# Minibinder variants against a Flavobacteriaceae response regulator receiver domain-containing protein

Target sequence: MTPIILVDDQPIANFITKKLLEIEGYKDNVKDYTDALIALELAKSESEAIIFLDLNMPVMSGWDFLEEMKKLGLSHKTIILSSSTSKLDIEKAKQYPCVVEYIVKPLNKIKLSKISPYLKTG

Starting binder sequence: SLFRREKRKLARKVASGEMTLQQALQEAYEAAKSGVNEAENLRLLQYIHSYSIRGRRAKFADLAESDDDQ

Predicted structure:
Amino acid sequence: MTPIILVDDQPIANFITKKLLEIEGYKDNVKDYTDALIALELAKSESEAIIFLDLNMPVMSGWDFLEEMKKLGLSHKTIILSSSTSKLDIEKAKQYPCVVEYIVKPLNKIKLSKISPYLKTG
Amino acid sequence: SLFRREKRKLARKVASGEMTLQQALQEAYEAAKSGVNEAENLRLLQYIHSYSIRGRRAKFADLAESDDDQ
Repeated sequence: MTPIILVDDQPIANFITKKLLEIEGYKDNVKDYTDALIALELAKSESEAIIFLDLNMPVMSGWDFLEEMKKLGLSHKTIILSSSTSKLDIEKAKQYPCVVEYIVKPLNKIKLSKISPYLKTG
Repeated sequence: SLFRREKRKLARKVASGEMTLQQALQEAYEAAKSGVNEAENLRLLQYIHSYSIRGRRAKFADLAESDDDQ
């Protein structure tokens, strides 16, 4: 069971993502964090994970998180989930091979269906 | 529908100053956590949250003055 790690300093954002994942059948190994440093420690200990990553977080931004993953050699599939519609942010995300999708908040069932292939084995 | 009724109710309270957008968001969050009417309450939470994350308090409150959800 591949863990899904939710990283967002806003608890309501994590709650919405977690509930949407549960509706789609992914409830058994979803861990949510409002502290990106703690989430990074979990990511370091997992051989495989799927990360939902907010960009605008205090102390450690989503960009800082991605840079730390790169330094550590972590290639976990990462979905950016951000309020930013900036073309600069969308283009910057393409510089990280681990980033498989950029989703503009709010997450909903339609947007989640676009990334469901990444959540399944096979 | 529950979604439309609750949306209008919360929007009116925000417009009148009875509650802030953050208070409306918190109320929607508590309703969604209750497990009752889960799909409709999650939809309401997602809707209010979208205004909160985009800083559109004024636009959310404007919904209290219209029955038209075009």

All structures and binding outcomes here were computed, with no affinity measurements behind them.

## 1. K33->R

For K33->R, the predicted effect on binding was essentially nil. K33, on the binder's second helix, lay against the ring of target F15, and arginine did the same. Both side chains have an aliphatic stem ending in a positive charge, which probably made them interchangeable here. The starting design remained the parent sequence.

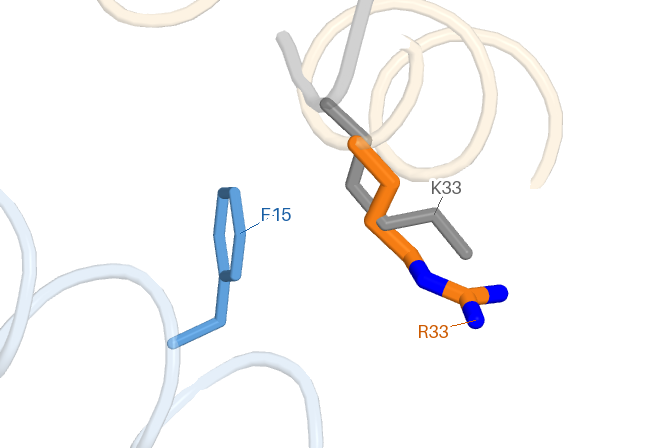
K33->R beside target F15, with the old side chain in gray, the new one in orange and the target residue in blue. These views use one predicted model apiece and draw its polar contacts as dashes; the discussion ignores those that don't recur across predictions.

## 2. Y29->V + H49->G

Compared with the parent sequence, Y29->V + H49->G was predicted to bind far more weakly. Y29 on binder helix 2 had covered target I12 and F15, while H49 on helix 3 had met target I12, A13 and I16. The variant could not be placed reliably on the target. Both changes removed bulk from a hydrophobic interface, and both brought in residues less suited to a helix, so either could have been responsible. The pair was dropped.

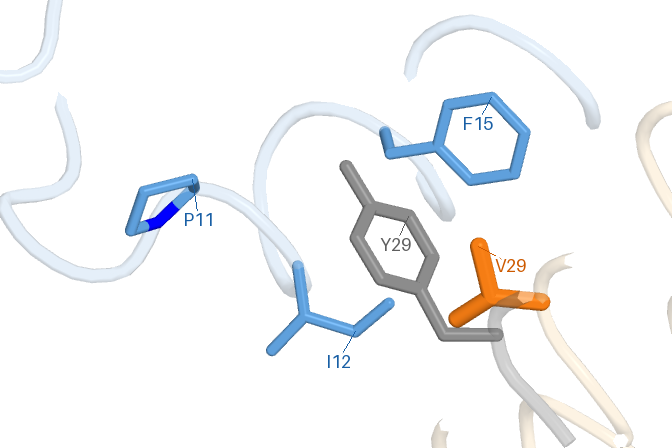
Y29->V with target P11, I12 and F15.

## 3. L42->I + R54->I

Applied to binder helix 3, L42->I + R54->I was predicted to be detrimental to binding. L42 had touched target I16 and K19, whereas isoleucine, which branches closer to the backbone, reached only K19. Binder R54 had hydrogen-bonded to the backbone of target K105; isoleucine has no side-chain donor and made no lasting contact. The two effects were not separated, and neither change was kept.

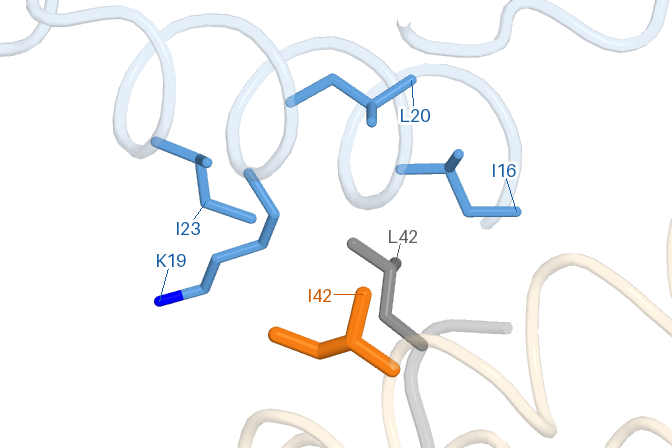
L42->I with target I16, K19, L20 and I23.

## 4. Y47->L

Against the parent sequence, Y47->L was predicted to make a better binder. Neither tyrosine nor leucine at this helix 3 position made steady contact with the target, so the contacts did not explain the gain. Leucine favors helices and may have steadied the one that carried much of the interface. The change entered the parent sequence.

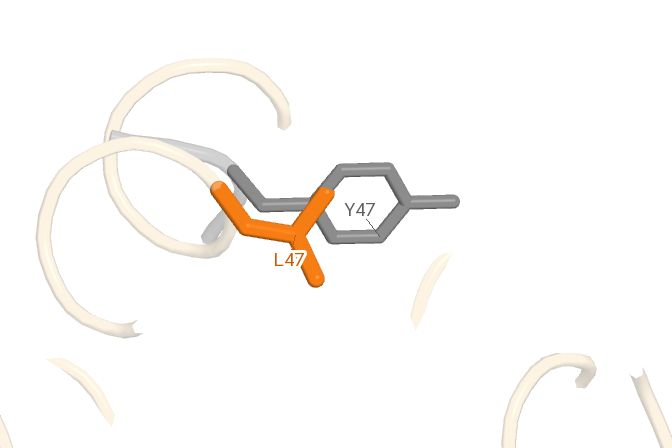
Y47->L, with no target residue near enough to draw.

## 5. Q46->M

For the Q46->M variant, the computed result was a gain in binding over the parent sequence. Q46, on binder helix 3, had rested on target I16 and hydrogen-bonded to the backbone of target L107. Methionine gave up that bond but kept target I16 and extended to L20. Elsewhere, binder H49 lost touch with target A13. A flexible nonpolar side chain over these aliphatic target residues was apparently worth more than the polar bond. M46 was carried forward.

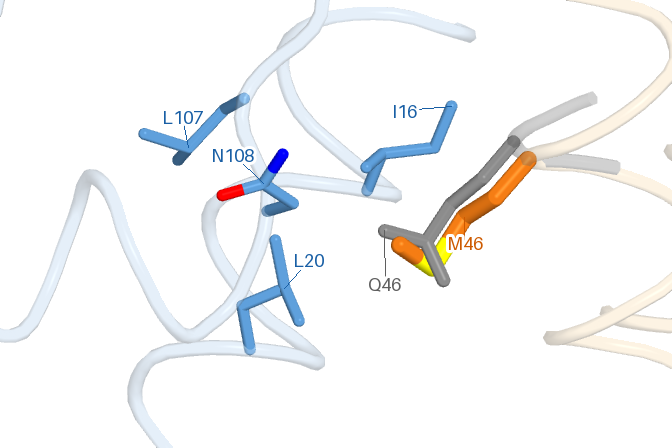
Q46->M with target I16, L20, L107 and N108.

## 6. L45->M

The L45->M variant showed greatly reduced predicted binding. L45, on binder helix 3, had sat among target I12, F15 and I16 in the middle of the hydrophobic patch. Methionine retained target F15 and I16 but no longer met I12. Since both residues are nonpolar, the compact, branched shape of leucine probably mattered as well as its hydrophobicity. L45 stayed.

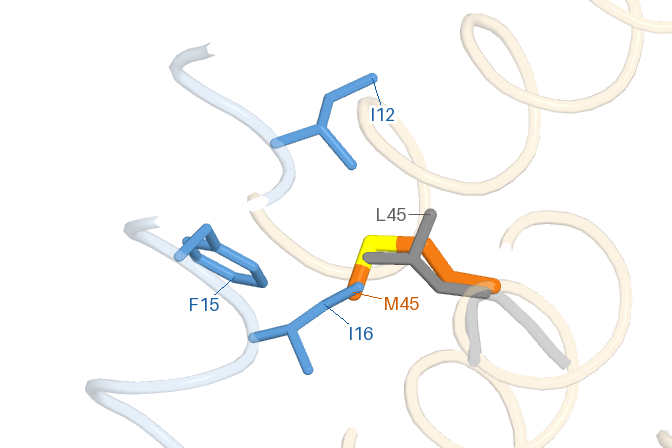
L45->M with target I12, F15 and I16.

## 7. A32->V

For A32->V, the direction of predicted binding was downward. Alanine and valine at this position on binder helix 2 both touched target F15, so the larger residue gained no new partner. Its extra methyl groups may have crowded the ring, or its branching may have suited the helix less well. The parent sequence kept alanine.

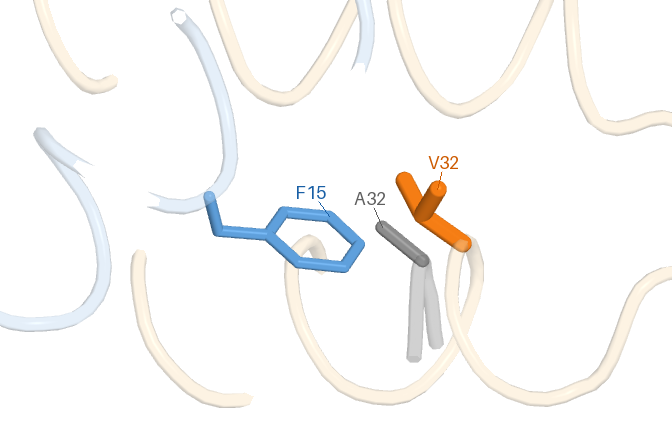
A32->V beside target F15.

## 8. H49->N

Compared with the parent sequence, H49->N was about equivalent in modelled binding. Asparagine preserved histidine's contact from binder helix 3 to target I16, suggesting that a ring was not essential here. Binder L45 lost its contact with target I12 at no clear cost, so the same loss was unlikely to be the whole explanation for L45->M. The change was not adopted.

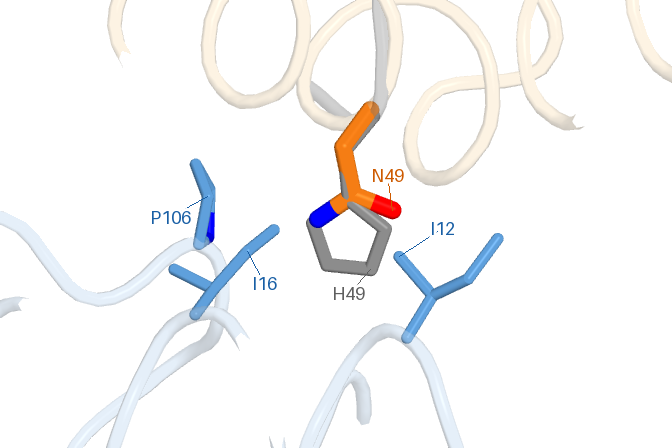
H49->N with target I12, I16 and P106.

## 9. L42->V + L45->F

Applied together, L42->V + L45->F were predicted to be severely detrimental to binding. In the parent sequence, L42 now touched only target K19, and L45 met target I12, F15 and I16. No dependable bound arrangement emerged for the variant. Valine shortened one side chain, while phenylalanine put a rigid ring where methionine had already fared badly. A misfit at binder position 45 was plausible, though not isolated. Both leucines were retained.

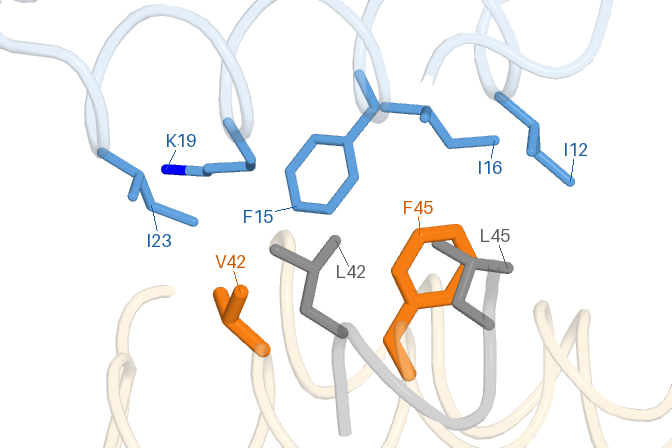
L42->V + L45->F with target I12, F15, I16, K19 and I23.

## 10. Y29->M

Against the parent sequence, Y29->M was predicted to leave a much poorer binder. Binder Y29 by now spanned target P11, I12 and F15. Methionine kept target I12 and F15 but missed P11, and binder L45 again parted from target I12. Aromatic rings fit well against proline and phenylalanine, and a thin, flexible chain probably could not replace that broad face. Y29 stayed.

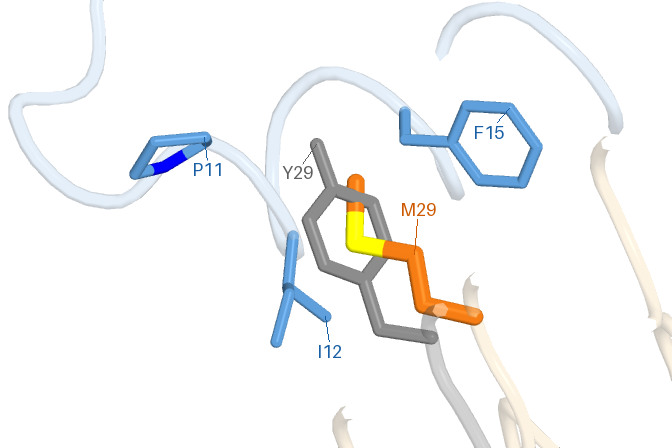
Y29->M with target P11, I12 and F15.

## 11. L25->K + S50->G

For L25->K + S50->G, the computed result was a large loss of binding relative to the parent sequence. L25 on binder helix 2 had leaned on target I12, and S50 on helix 3 on target P106. The variant's placement was too uncertain to assign contacts. Lysine may have brought a charge against a nonpolar surface, and glycine may have loosened helix 3. The pair was discarded.

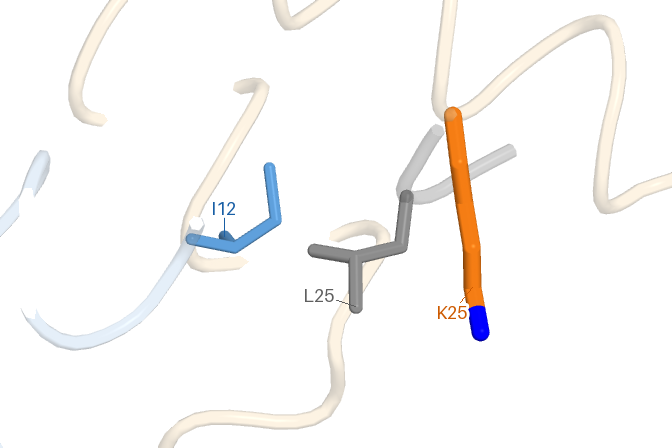
L25->K beside target I12.

## 12. K9->R + R56->E

The K9->R + R56->E variant showed improved predicted binding. Binder position 9 lay in helix 1 and position 56 in a loop, and neither engaged the target consistently before or after, so the contacts offered no explanation. The pair lowered the binder's net positive charge and might have affected its fold or longer-range electrostatics, but neither change could be credited alone. Both joined the parent sequence.

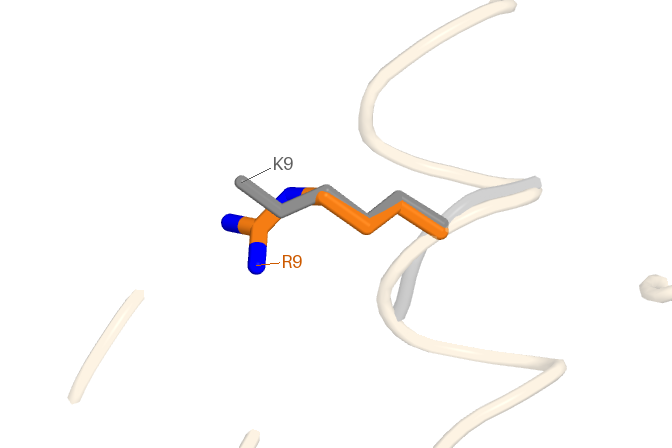
K9->R, with no target residue within drawing range.

## 13. L25->Y + M46->W

With L25->Y + M46->W, predicted binding moved sharply downward. Tyrosine still met target I12, as leucine had. Tryptophan kept methionine's contacts with target I16 and L20 and added I23, while binder H49 lost target I12. Reaching more of the target was not enough, perhaps because one or both bulky rings kept the binder helices from seating closely. Neither was kept.

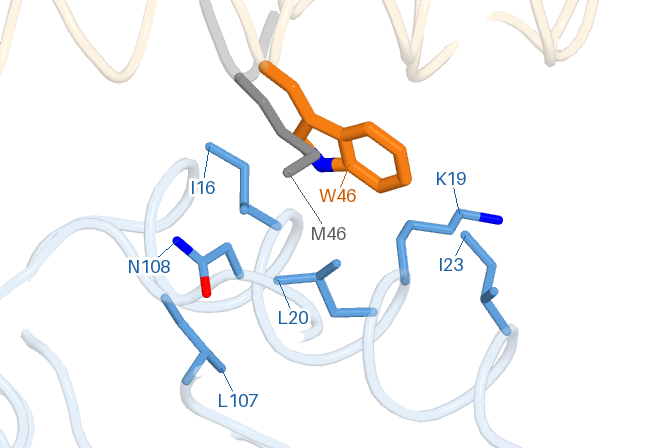
M46->W with target I16, K19, L20, I23, L107 and N108.

## 14. K33->N + S50->R

Compared with the parent sequence, K33->N + S50->R was predicted to bind more weakly. Binder position 33 still touched target F15 and position 50 still touched target P106, although binder H49 lost target I12. Asparagine may have offered the ring less aliphatic surface than lysine or arginine, or the arginine replacing serine may have been too large beside the target loop. The parent sequence was unchanged.

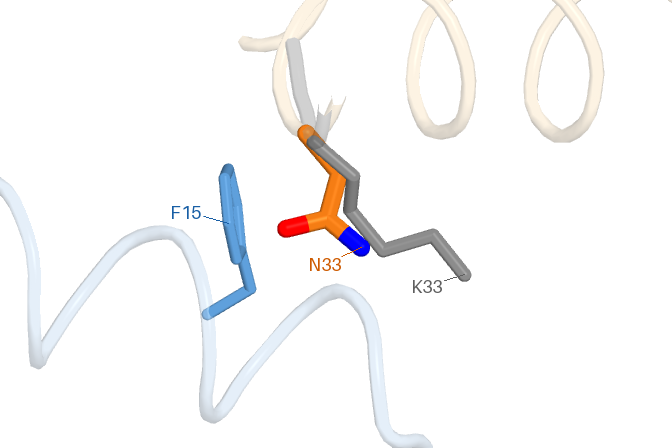
K33->N beside target F15.

## 15. M46->Q

Applied to this binder, the reversion M46->Q was predicted to be detrimental to binding. Glutamine held on to target I16 but lost L20. Binder H49 regained target A13, and binder R54 recovered its hydrogen bond to the backbone of target K105, yet these did not compensate. This agreed with variant 5 and again suggested that nonpolar coverage of target L20 was valuable. M46 was retained.

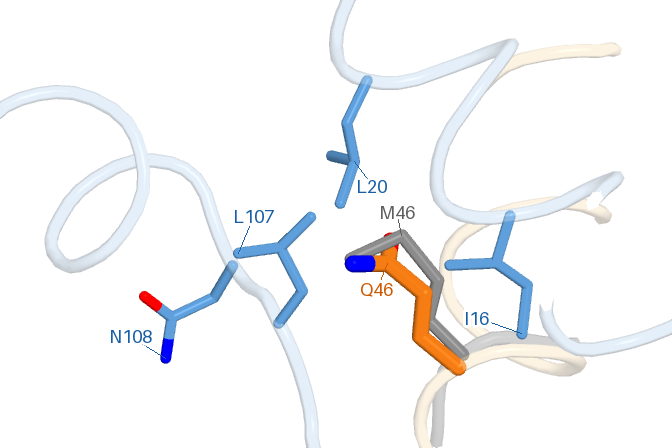
M46->Q with target I16, L20, L107 and N108.

## 16. R54->K

Against the parent sequence, R54->K was predicted to leave binding about unchanged. R54, on binder helix 3, now only grazed target P106, and lysine did likewise. Exchanging long, positively charged side chains at the rim of the interface probably disturbed little. R54 was kept.

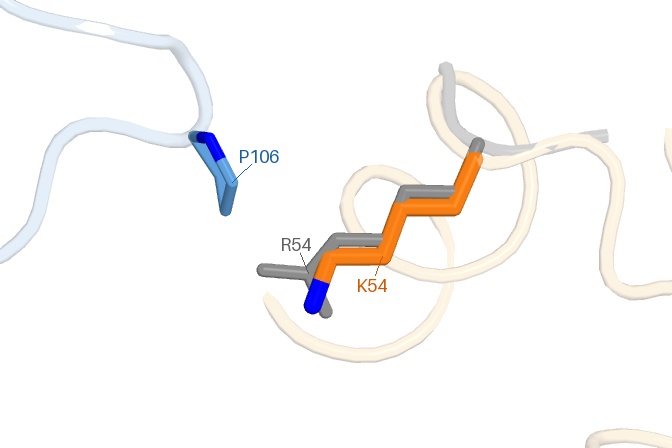
R54->K beside target P106.

## Best design and what the predictions favored

The best design carried K9->R + Q46->M + Y47->L + R56->E and was predicted to bind far better than the start, with a confidently modelled interface.

Final binder sequence: SLFRREKRRLARKVASGEMTLQQALQEAYEAAKSGVNEAENLRLLMLIHSYSIRGERAKFADLAESDDDQ

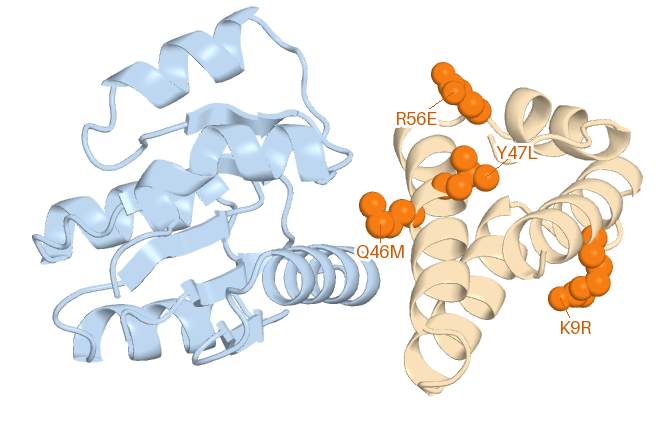
The final complex, with the target in pale blue, the binder in pale orange and the side chains that differ from the start as orange spheres.

The predictions favored a closely fitted nonpolar face over target P11, I12, F15, I16 and L20. On the binder, single changes supported an aromatic Y29, a small A32, a branched L45 and a flexible, nonpolar M46. Binder L25 on target I12, L42 on target K19 and the small S50 on target P106 were changed only in pairs, all unfavorable, so the case for keeping each was less direct. Binder I53 lay against target K105 and P106 but was never varied.

The binder tolerated arginine at 33, asparagine at 49 and lysine at 54, and gains also came from positions without steady target contact. The predictions argued against methionine at 29 or 45, valine at 32 and glutamine at 46, even when glutamine came with an extra hydrogen bond. They also disfavored the combinations that put glycine in helix 3, a charge at 25 or larger rings at 25, 45 and 46.